# Questions for a Binder of a MARCO-like Receptor

The target is the macrophage receptor MARCO-like, from Hyloidea; the sequence shown may be one domain of it.

Target sequence: MKGEPGLRGLPGAKGDTGPSGPPGAPGTPGRNVQDNVRIIGGAKGRVEVKYNGEWGTICDDSWETNDGKVICRMLGYSRVVSVFTASAGTGKIWLDDVQCTGDEQSILLCPKSAWGTHNCNHNEDAGVECA

Starting binder: LSKEEIEMMYIEMKKVQNIIMKIEDKLEELKKSGSPEDKKLIKFLEKELKKYSKQAIKMIREYKEEREKQ

Here is the predicted structure of the unmutated complex.
């Protein structure tokens, strides 16, 4: 409790919760965003997001470069190269109508549908290419 | 629309997004507890969630249309 000079924004000063110390959490106030986004195929491919422990896809309705920019930033890339309709995934379609400004630190902060609400199928899965 | 009006559209979208997120958090809490006493509240919140999600989608598409006129 005492004495550590506050480094504003540093994760996990102490408190062993669970098997290891607290992970570093990038950027999303009020939600845990560790490993919650991925690109299937590496730097180019279908975008997937994890919700309630389950990976799922994003529908490409309203999917734009600004949305891809946020995805690429979340994953540590320097820029978005392109956005597109990717090869079909499987499972849940988690998000639809994502509309980021492009400046968000997490896709979770962007306006979007409620989780699991969509009018899509997997031939409409959103993709991104990052660099 | 003016730049200021488009910014207000975005702010209103964020308010609806916040409502959706609160409903989603409450539903997760209620369903995790599994109490049969909560069945009516869960059903009500699921209906509200659908309503707000439809509203959010409409607002997003209108915002995109107005932004693209700029």
């Amino acid at each position: 409790m005492k004495g550590e000079p506050g480094l504003r924004g540093l994760p996990g000063a102490k408190g062993d919760t669970g098997p290891s110390g607290p992970p570093g959490a990038p950027g999303t106030p009020g939600r845990n965003v560790q490993d919650n986004v991925r690109i299937i195929g590496g730097a180019k491919g279908r975008v997937e997001v994890k919700y309630n422990g389950e990976w799922g896809t994003i529908c490409d309705d309203s999917w734009e470069t600004n949305d891809g920019k946020v995805i690429c930033r979340m994953l540590g890339y320097s820029r978005v190269v392109s956005v597109f309709t990717a090869s079909a995934g499987t499972g849940k379609i988690w998000l639809d109508d994502v509309q980021c400004t492009g400046d968000e630190q997490s896709i979770l902060l962007c306006p979007k549908s409620a989780w699991g609400t969509h009018n899509c199928n997997h031939n409409e899965d959103a993709g991104v290419e990052c660099a | 629309l003016s730049k200021e009006e488009i910014e207000m559209m975005y702010i209103e979208m964020k308010k609806v997004q916040n409502i959706i997120m609160k409903i989603e958090d409450k539903l997760e809490e209620l369903k995790k507890s599994g109490s049969p006493e909560d069945k009516k509240l869960i059903k009500f919140l699921e209906k509200e969630l659908k309503k707000y999600s439809k509203q959010a989608i409409k607002m997003i598409r209108e915002y995109k249309e107005e932004r693209e006129k700029q």

Every structure and every binding outcome here comes from a structure prediction model; no assay has measured any of it.

## 1. p.Gln17Asn

Start on helix 1 of the binder. Gln17 packs against the target's Pro111 and hydrogen-bonds to the backbone of the target's Lys112. Asparagine keeps the amide but is one carbon shorter. Briefly: p.Gln17Asn and binding?

Prediction: Improves it, by a large margin over the starting design. Asn17 still packs on Pro111, but now hydrogen-bonds to the backbone of Cys110 and to Lys112 itself. The shorter amide probably suits this spot better. This replacement is carried forward in the working design.

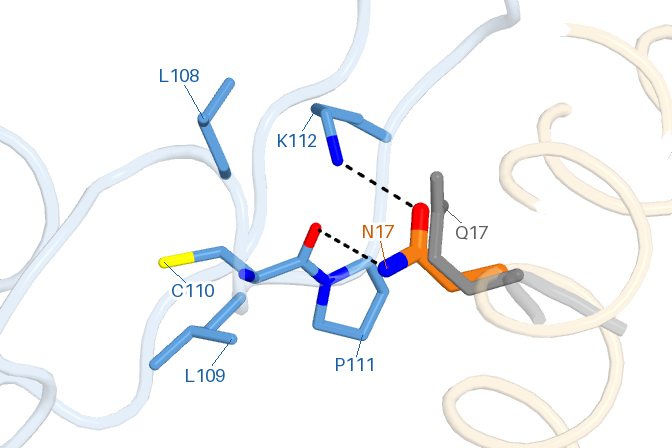
Close-up of p.Gln17Asn, with the old side chain in gray, the new one in orange and target residues Leu108 to Lys112 in blue. Throughout, dashed lines are the polar contacts of just the one model drawn; the text follows the consensus of the predictions, so the two can differ.

## 2. p.Tyr10Trp + p.Ile57Leu

Binder Tyr10, on helix 1, packs on target Thr101 and Pro111 and hydrogen-bonds to Glu104 and to the backbone of Gln99. Ile57, on helix 2, packs on target Asp97 and Ser113. True or false: p.Tyr10Trp + p.Ile57Leu would boost the binder's affinity for the target?

Prediction: False; affinity goes down, and steeply. The model can't place this design with confidence, so there are no new contacts to read. Tryptophan is aromatic but lacks tyrosine's hydroxyl, a possible reason, though the pair can't say which replacement does the harm. The working design stays.

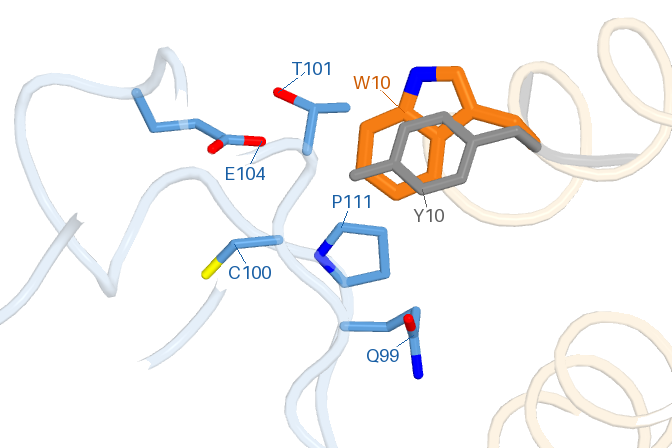
Close-up of p.Tyr10Trp, laid onto the earlier design's pose, with target residues Gln99, Cys100, Thr101, Glu104 and Pro111.

## 3. p.Ile57Leu

Now take the helix 2 replacement alone. Ile57 of the binder still touches Asp97 and Ser113 of the target, and leucine is an equally greasy isomer. Does p.Ile57Leu weaken the interaction between the binder and the target?

Prediction: Yes, it weakens the interaction, though less severely than the pair did. Leu57 keeps Asp97 but loses Ser113. Nearby, binder Lys64 trades its salt bridge with target Glu64 for a hydrogen bond to Ser62. The lost contacts may be the cost, since size and polarity hardly change. The working design keeps Ile57.

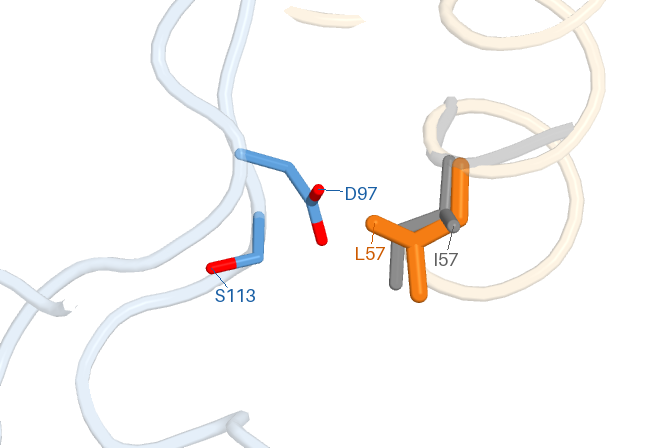
Close-up of p.Ile57Leu, with the old binder laid onto the new pose and target residues Asp97 and Ser113 shown.

## 4. p.Tyr10Trp + p.Ile60Asn

Tryptophan returns at position 10, where Tyr10 has its packing on Thr101 and Pro111 and its two hydrogen bonds. On helix 2, binder Ile60 packs on target Asp97, Gln99, Pro111 and Lys112. I'd welcome your opinion on whether p.Tyr10Trp + p.Ile60Asn pushes the affinity of the binder up or down.

Prediction: Down, a long way. Again the model settles on no trustworthy pose. Asparagine puts a polar group where a greasy side chain was packing, which may hurt, but the two replacements can't be separated here. Neither is kept.

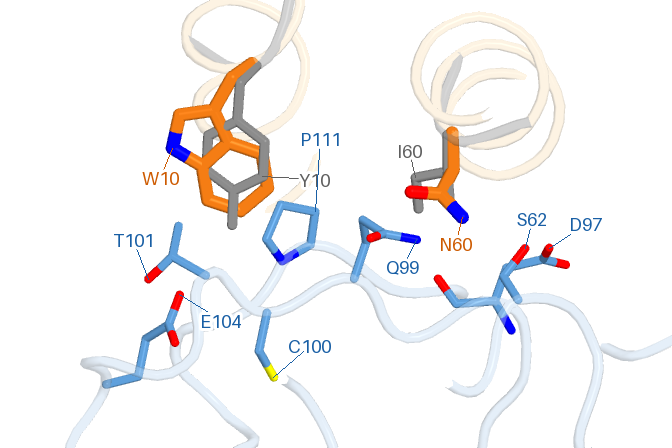
Close-up of p.Tyr10Trp + p.Ile60Asn, laid onto the earlier design's pose, near target residues Asp97, Gln99, Thr101, Glu104, Pro111 and others.

## 5. p.Ile60Leu

What if position 60 stays greasy? Binder Ile60 makes the same four contacts as before: Asp97, Gln99, Pro111 and Lys112 of the target. Is p.Ile60Leu an upgrade?

Prediction: No, a downgrade, and a large one. The predicted complex loses its confident pose. Leucine matches isoleucine in size and greasiness, so the difference may lie in how the side chain branches; the contacts themselves offer no explanation. The working design keeps Ile60.

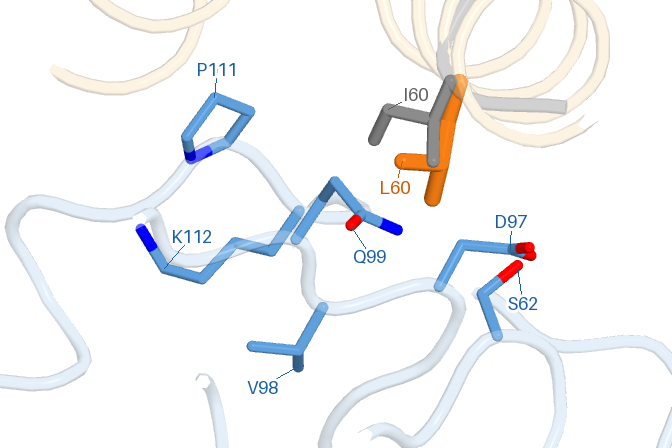
Close-up of p.Ile60Leu, laid onto the earlier design's pose, with target residues Ser62, Asp97, Val98, Gln99, Pro111 and Lys112.

## 6. p.Asn17Glu

Back to helix 1. Binder Asn17 hydrogen-bonds to the backbone of target Cys110 and to Lys112, and packs on Pro111. Glutamate is longer and negatively charged, with a positive lysine close by. Briefly: p.Asn17Glu and binding?

Prediction: Impairs it, badly, with no reliable pose to inspect. An attractive charge nearby evidently isn't enough. Losing the compact, neutral amide is the likelier problem. Asn17 stays.

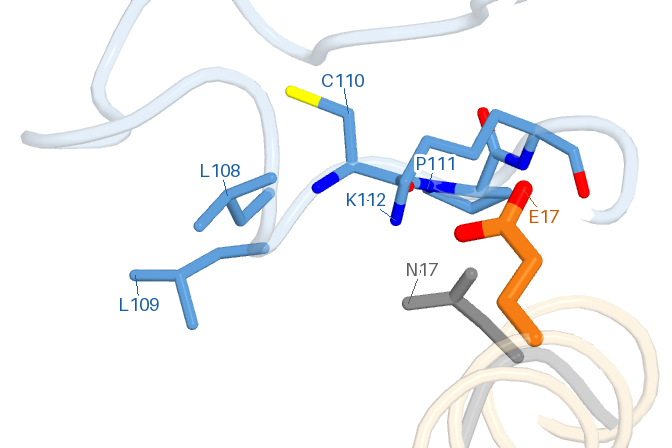
Close-up of p.Asn17Glu, laid onto the earlier design's pose, with target residues Leu108, Leu109, Cys110, Pro111 and Lys112.

## 7. p.Tyr10Arg

Binder Tyr10 packs on Thr101 and Pro111 and hydrogen-bonds to the acidic Glu104 and the backbone of Gln99. Arginine would bring a positive charge towards that glutamate. True or false: p.Tyr10Arg would boost the binder's affinity for the target?

Prediction: False; affinity goes down sharply, and the binding pose becomes uncertain. Arginine has no aromatic ring to set against Thr101 and Pro111, which probably outweighs any attraction to Glu104. The working design retains Tyr10.

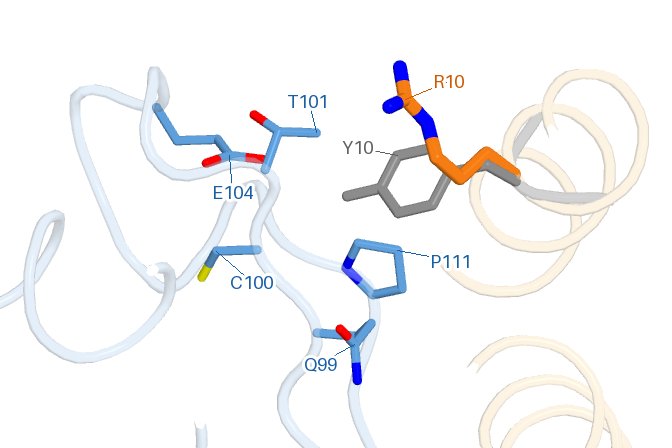
Close-up of p.Tyr10Arg, laid onto the earlier design's pose, with target residues Gln99, Cys100, Thr101, Glu104 and Pro111.

## 8. p.Glu28Asn + p.Ala56Met

Consider two quiet positions. Binder Glu28, on helix 1, has no lasting contact with the target. Ala56, on helix 2, only grazes target Lys112. Does p.Glu28Asn + p.Ala56Met weaken the interaction between the binder and the target?

Prediction: No, the interaction tightens, by a clear step. Asn28 hydrogen-bonds to target Tyr51 and Asn52, and Met56 packs on Pro111. Lys64 gains a hydrogen bond to Ser62, while Met13, Ser53 and Ile57 each give up a contact. Both new side chains find partners, which likely helps, but their shares can't be divided. Both join the working design.

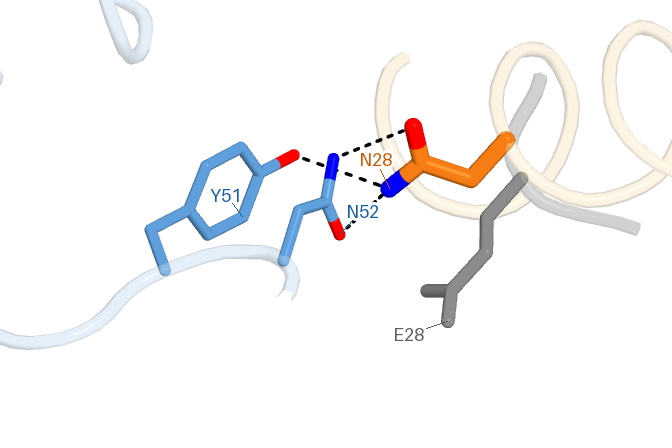
Close-up of p.Glu28Asn, with target residues Tyr51 and Asn52.

## 9. p.Met56Leu

Binder Met56 now packs on target Pro111. Leucine is also greasy, but shorter and branched. I'd welcome your opinion on whether p.Met56Leu pushes the affinity of the binder up or down.

Prediction: Down, plainly though not drastically. The binder shifts on the target, and Leu56 makes only marginal contact with Pro111 and Lys112, even as Met13 picks up Gln99. Methionine's longer reach is a plausible reason it does better. Met56 stays.

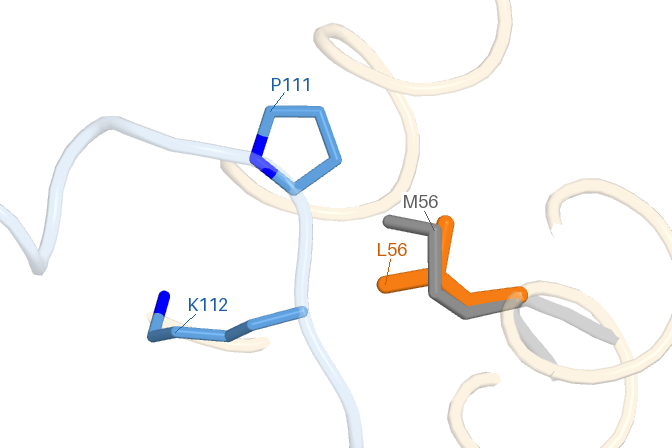
Close-up of p.Met56Leu, with the old binder laid onto the new pose and target residues Pro111 and Lys112 shown.

## 10. p.Lys64Leu

On helix 2, binder Lys64 hydrogen-bonds to target Ser62 and packs on Ser62 and Gln99. Is p.Lys64Leu an upgrade?

Prediction: No, a downgrade, and a severe one. The binder takes up a different pose, in which Leu64 packs on target Asn36 and Leu108. Leucine can neither hydrogen-bond to Ser62 nor offer a positive charge near acidic Glu64, a likely reason the original arrangement is lost. The working design keeps Lys64.

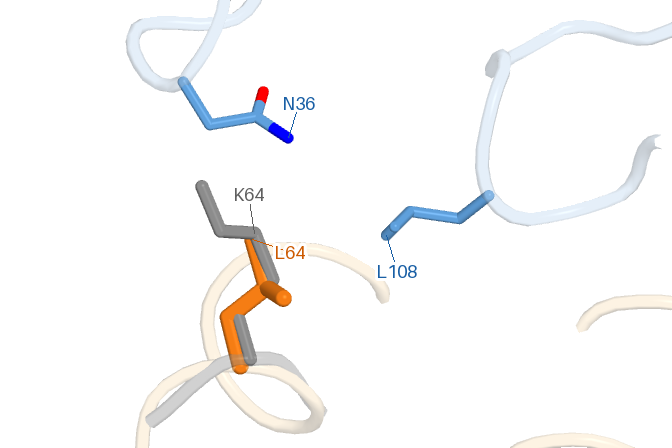
Close-up of p.Lys64Leu, with the old binder laid onto the new pose and target residues Asn36 and Leu108 shown.

## 11. p.Tyr10Pro + p.Ile20Tyr

Both positions lie on helix 1. Binder Tyr10 has its packing on Thr101 and Pro111 and its hydrogen bonds to Glu104 and the Gln99 backbone; Ile20 packs on target Ala114. Briefly: p.Tyr10Pro + p.Ile20Tyr and binding?

Prediction: Impairs it, heavily, and no dependable pose emerges. Proline tends to disrupt helices and also removes the aromatic ring, so it is a natural suspect. Still, the larger Tyr20 may contribute. Neither replacement is kept.

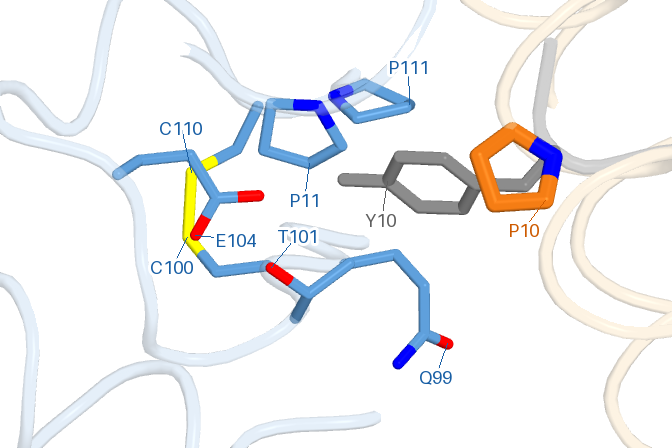
Close-up of p.Tyr10Pro, laid onto the earlier design's pose, with target residues Gln99, Thr101, Glu104, Pro111 and others.

## 12. p.Met13Gln

One turn along helix 1, binder Met13 packs on target Pro111. Glutamine is similar in length but polar. True or false: p.Met13Gln would boost the binder's affinity for the target?

Prediction: False; affinity goes down by a large amount. Yet Gln13 still packs on Pro111, so the contacts don't account for the size of the drop. Setting a polar amide against greasy proline may be part of it. Met13 remains in the working design.

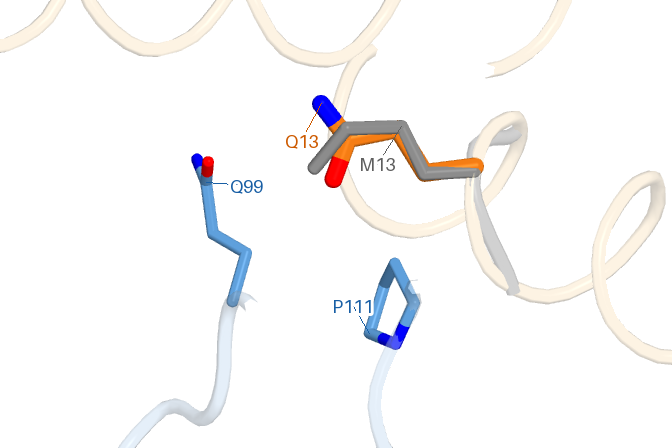
Close-up of p.Met13Gln, with target residues Gln99 and Pro111.

## 13. p.Met56Phe

Position 56 on helix 2 again, where binder Met56 packs on target Pro111. This time the replacement is aromatic and bulkier. Does p.Met56Phe weaken the interaction between the binder and the target?

Prediction: Yes, it weakens the interaction greatly, and the model loses confidence in the pose. A rigid ring may be harder to fit here than methionine's flexible chain. The working design still carries Met56.

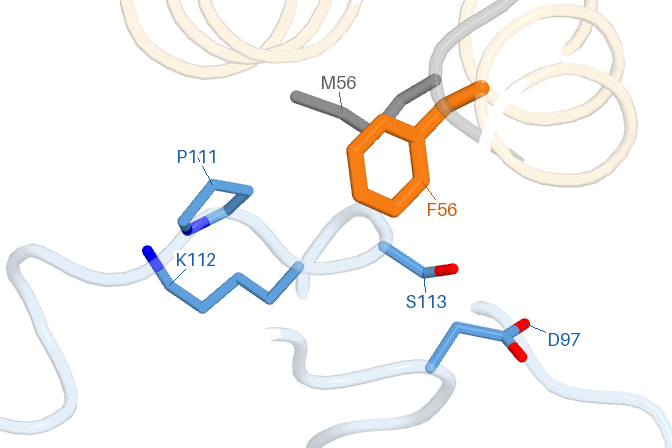
Close-up of p.Met56Phe, with target residues Asp97, Pro111, Lys112 and Ser113.

## 14. p.Asn17Trp + p.Ser53His

Binder Asn17 now hydrogen-bonds to the backbone of target Leu108 and Cys110 and to Lys112, and packs on Pro111. Ser53, on helix 2, only skims Ala114 and Thr117. I'd welcome your opinion on whether p.Asn17Trp + p.Ser53His pushes the affinity of the binder up or down.

Prediction: Down, and far, with no pose worth trusting. Tryptophan is much larger than asparagine and lacks its amide, so it probably can't take over that hydrogen bonding. Histidine's part remains unknown. Both are dropped.

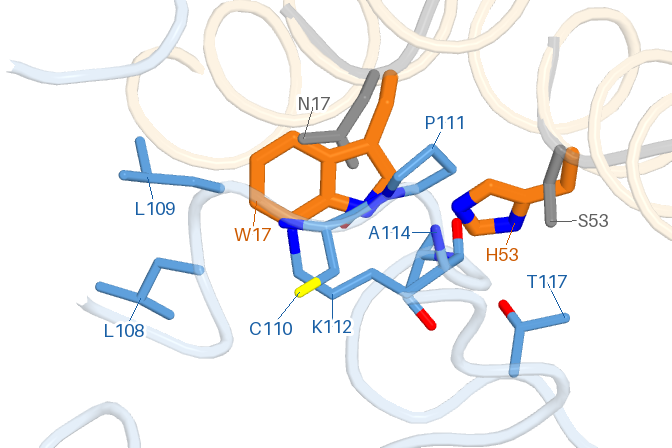
Close-up of p.Asn17Trp + p.Ser53His, laid onto the earlier design's pose, near target residues Leu108 to Lys112, Ala114 and Thr117.

## 15. p.Asn17Ser + p.Glu24Gln

Would something small do at 17? Binder Asn17 has the hydrogen bonds and packing just described. Further along helix 1, Glu24 packs on target Ala114 and Trp115 and hydrogen-bonds to the Trp115 backbone. Is p.Asn17Ser + p.Glu24Gln an upgrade?

Prediction: No, a downgrade, of moderate size. Gln24 repeats every contact of Glu24. Ser17 keeps Pro111 but has just one hydrogen bond, to the Lys112 backbone, while Met21 gains packing on Trp115. The thinner bonding at 17 may explain the loss, though the pair isn't separated. The working design is unchanged.

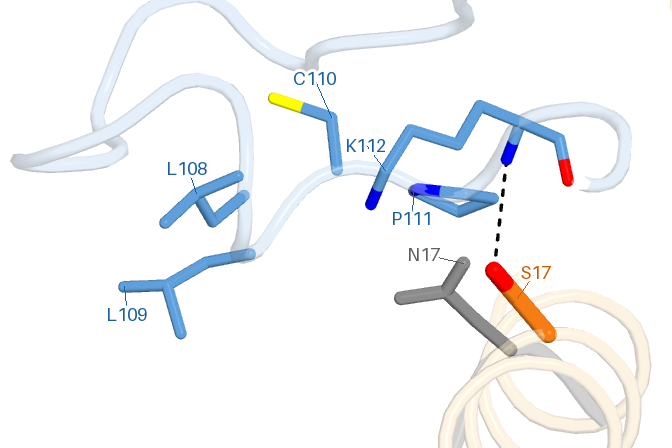
Close-up of p.Asn17Ser, with target residues Leu108, Leu109, Cys110, Pro111 and Lys112.

## 16. p.Asn18Phe + p.Tyr63Arg

Binder Asn18, on helix 1, has no steady contact with the target. Tyr63, on helix 2, packs on target Gln99. Briefly: p.Asn18Phe + p.Tyr63Arg and binding?

Prediction: No real effect. Phe18 finds no steady partner either, and Arg63 barely reaches Gln99. Lys64 also loses its packing on Gln99, but Met13 gains some, which may help balance the account. With no gain to show, the pair is not carried forward.

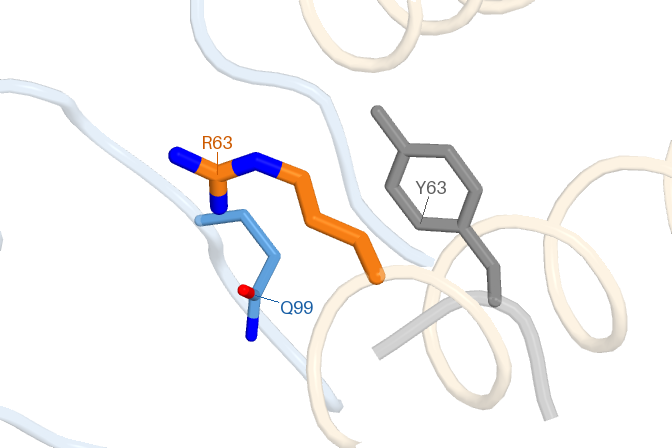
Close-up of p.Tyr63Arg, with target residue Gln99.

## 17. p.Ile60Leu

We have met this replacement before, but the working design now carries Asn28 and Met56. Binder Ile60 still packs on target Asp97, Gln99, Pro111 and Lys112. True or false: p.Ile60Leu would boost the binder's affinity for the target?

Prediction: True this time, affinity goes up clearly. Leu60 gives up Asp97 but holds the other three, and Arg67 gains a hydrogen bond to Gln99 as Lys64 loses its packing there. The changed surroundings presumably make room for leucine, though the contacts don't show how. Leu60 enters the working design.

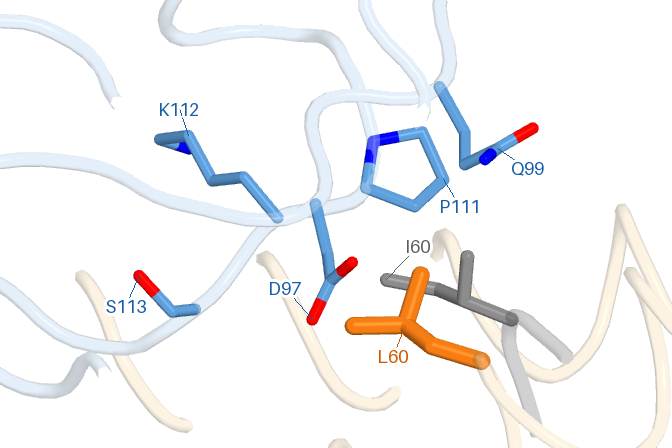
Close-up of p.Ile60Leu, with target residues Asp97, Gln99, Pro111, Lys112 and Ser113.

## 18. p.Lys14Arg + p.Ile57Lys

Binder Lys14, on helix 1, packs on target Pro111. Ile57, on helix 2, now merely brushes Thr117. Does p.Lys14Arg + p.Ile57Lys weaken the interaction between the binder and the target?

Prediction: No, the interaction tightens, again by a clear step. Arg14 hydrogen-bonds to the backbone of Leu109 and packs on that residue; Lys57 has no steady contact. The backbone of Leu60 gains a hydrogen bond to Gln99, while Tyr10 loses its own to the Gln99 backbone. Arginine's larger, hydrogen-bonding head may help, but the pair shares the credit. Both are carried forward.

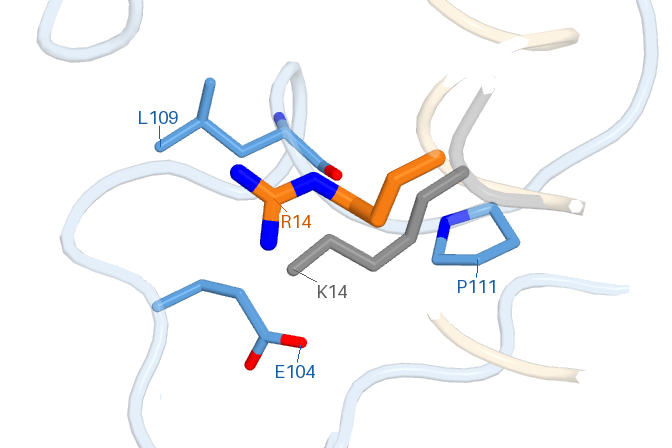
Close-up of p.Lys14Arg, with target residues Glu104, Leu109 and Pro111.

## 19. p.Tyr63Leu

Binder Tyr63, on helix 2, packs on target Gln99. Leucine is greasy, without ring or hydroxyl. I'd welcome your opinion on whether p.Tyr63Leu pushes the affinity of the binder up or down.

Prediction: Down, by a plain margin. Leu63 still packs on Gln99, so the direct contact doesn't explain it. Elsewhere, Tyr10 loses its hydrogen bond to Glu104, Arg14 its packing on Leu109, and Asn17 its packing on Pro111. The smaller side chain may unsettle its surroundings. Tyr63 stays.

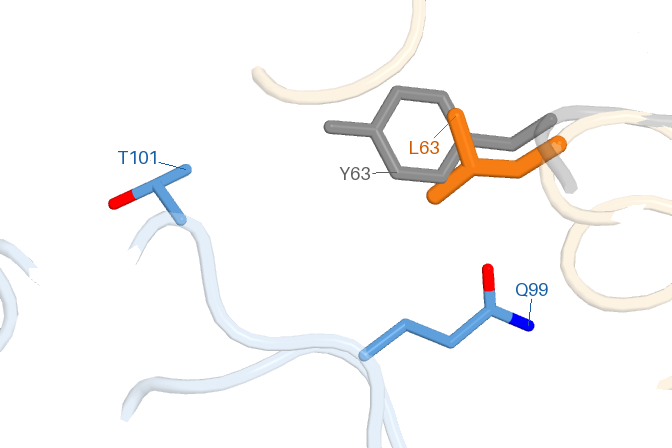
Close-up of p.Tyr63Leu, with target residues Gln99 and Thr101.

## The best design

The overall best is the working design from question 18, predicted to bind far better than the start. It carries p.Lys14Arg + p.Gln17Asn + p.Glu28Asn + p.Ala56Met + p.Ile57Lys + p.Ile60Leu.

Final binder: LSKEEIEMMYIEMRKVNNIIMKIEDKLNELKKSGSPEDKKLIKFLEKELKKYSKQMKKMLREYKEEREKQ

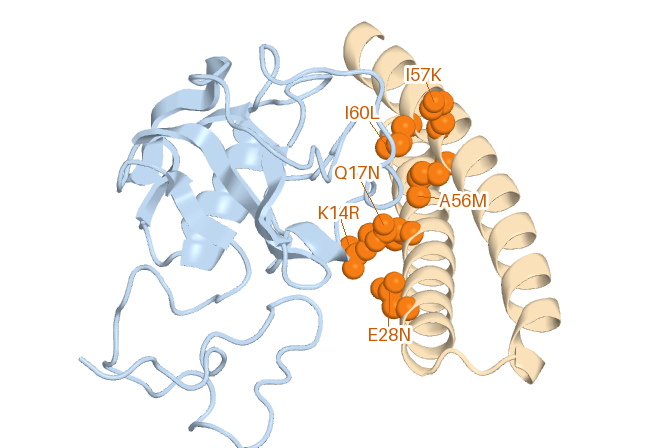
The whole final complex, with the target in pale blue, the binder in pale orange and the side chains that differ from the start as orange spheres.

## What this target wants from a binder

The predictions favor a helix 1 that reads the target's loop from Leu108 to Trp115. Position 17 wants asparagine: glutamine does less well, glutamate fails, and serine and tryptophan fail in pairs. Position 10 favors tyrosine, with both ring and hydroxyl; arginine fails alone, tryptophan and proline only in company. Position 13 wants greasy methionine rather than polar glutamine. Arg14 and Asn28 add hydrogen bonds, but each arrived with a partner, so their individual worth is unproven.

On helix 2, methionine at 56 beats leucine and phenylalanine. Position 60 favors a greasy side chain, with leucine or isoleucine preferred according to the surroundings. Position 63 prefers tyrosine to leucine, while arginine, tested with another change, costs nothing overall. Lysine at 64 suits Ser62 and acidic Glu64, and Arg67 forms a salt bridge with that same glutamate. Position 57 is less settled: leucine hurts early on, yet lysine is accepted later within a successful pair.

What to avoid, then? Bulk or charge at 17, loss of tyrosine at 10, and a greasy replacement for Lys64. It is also worth retesting a failed replacement once its neighbors change, as position 60 shows.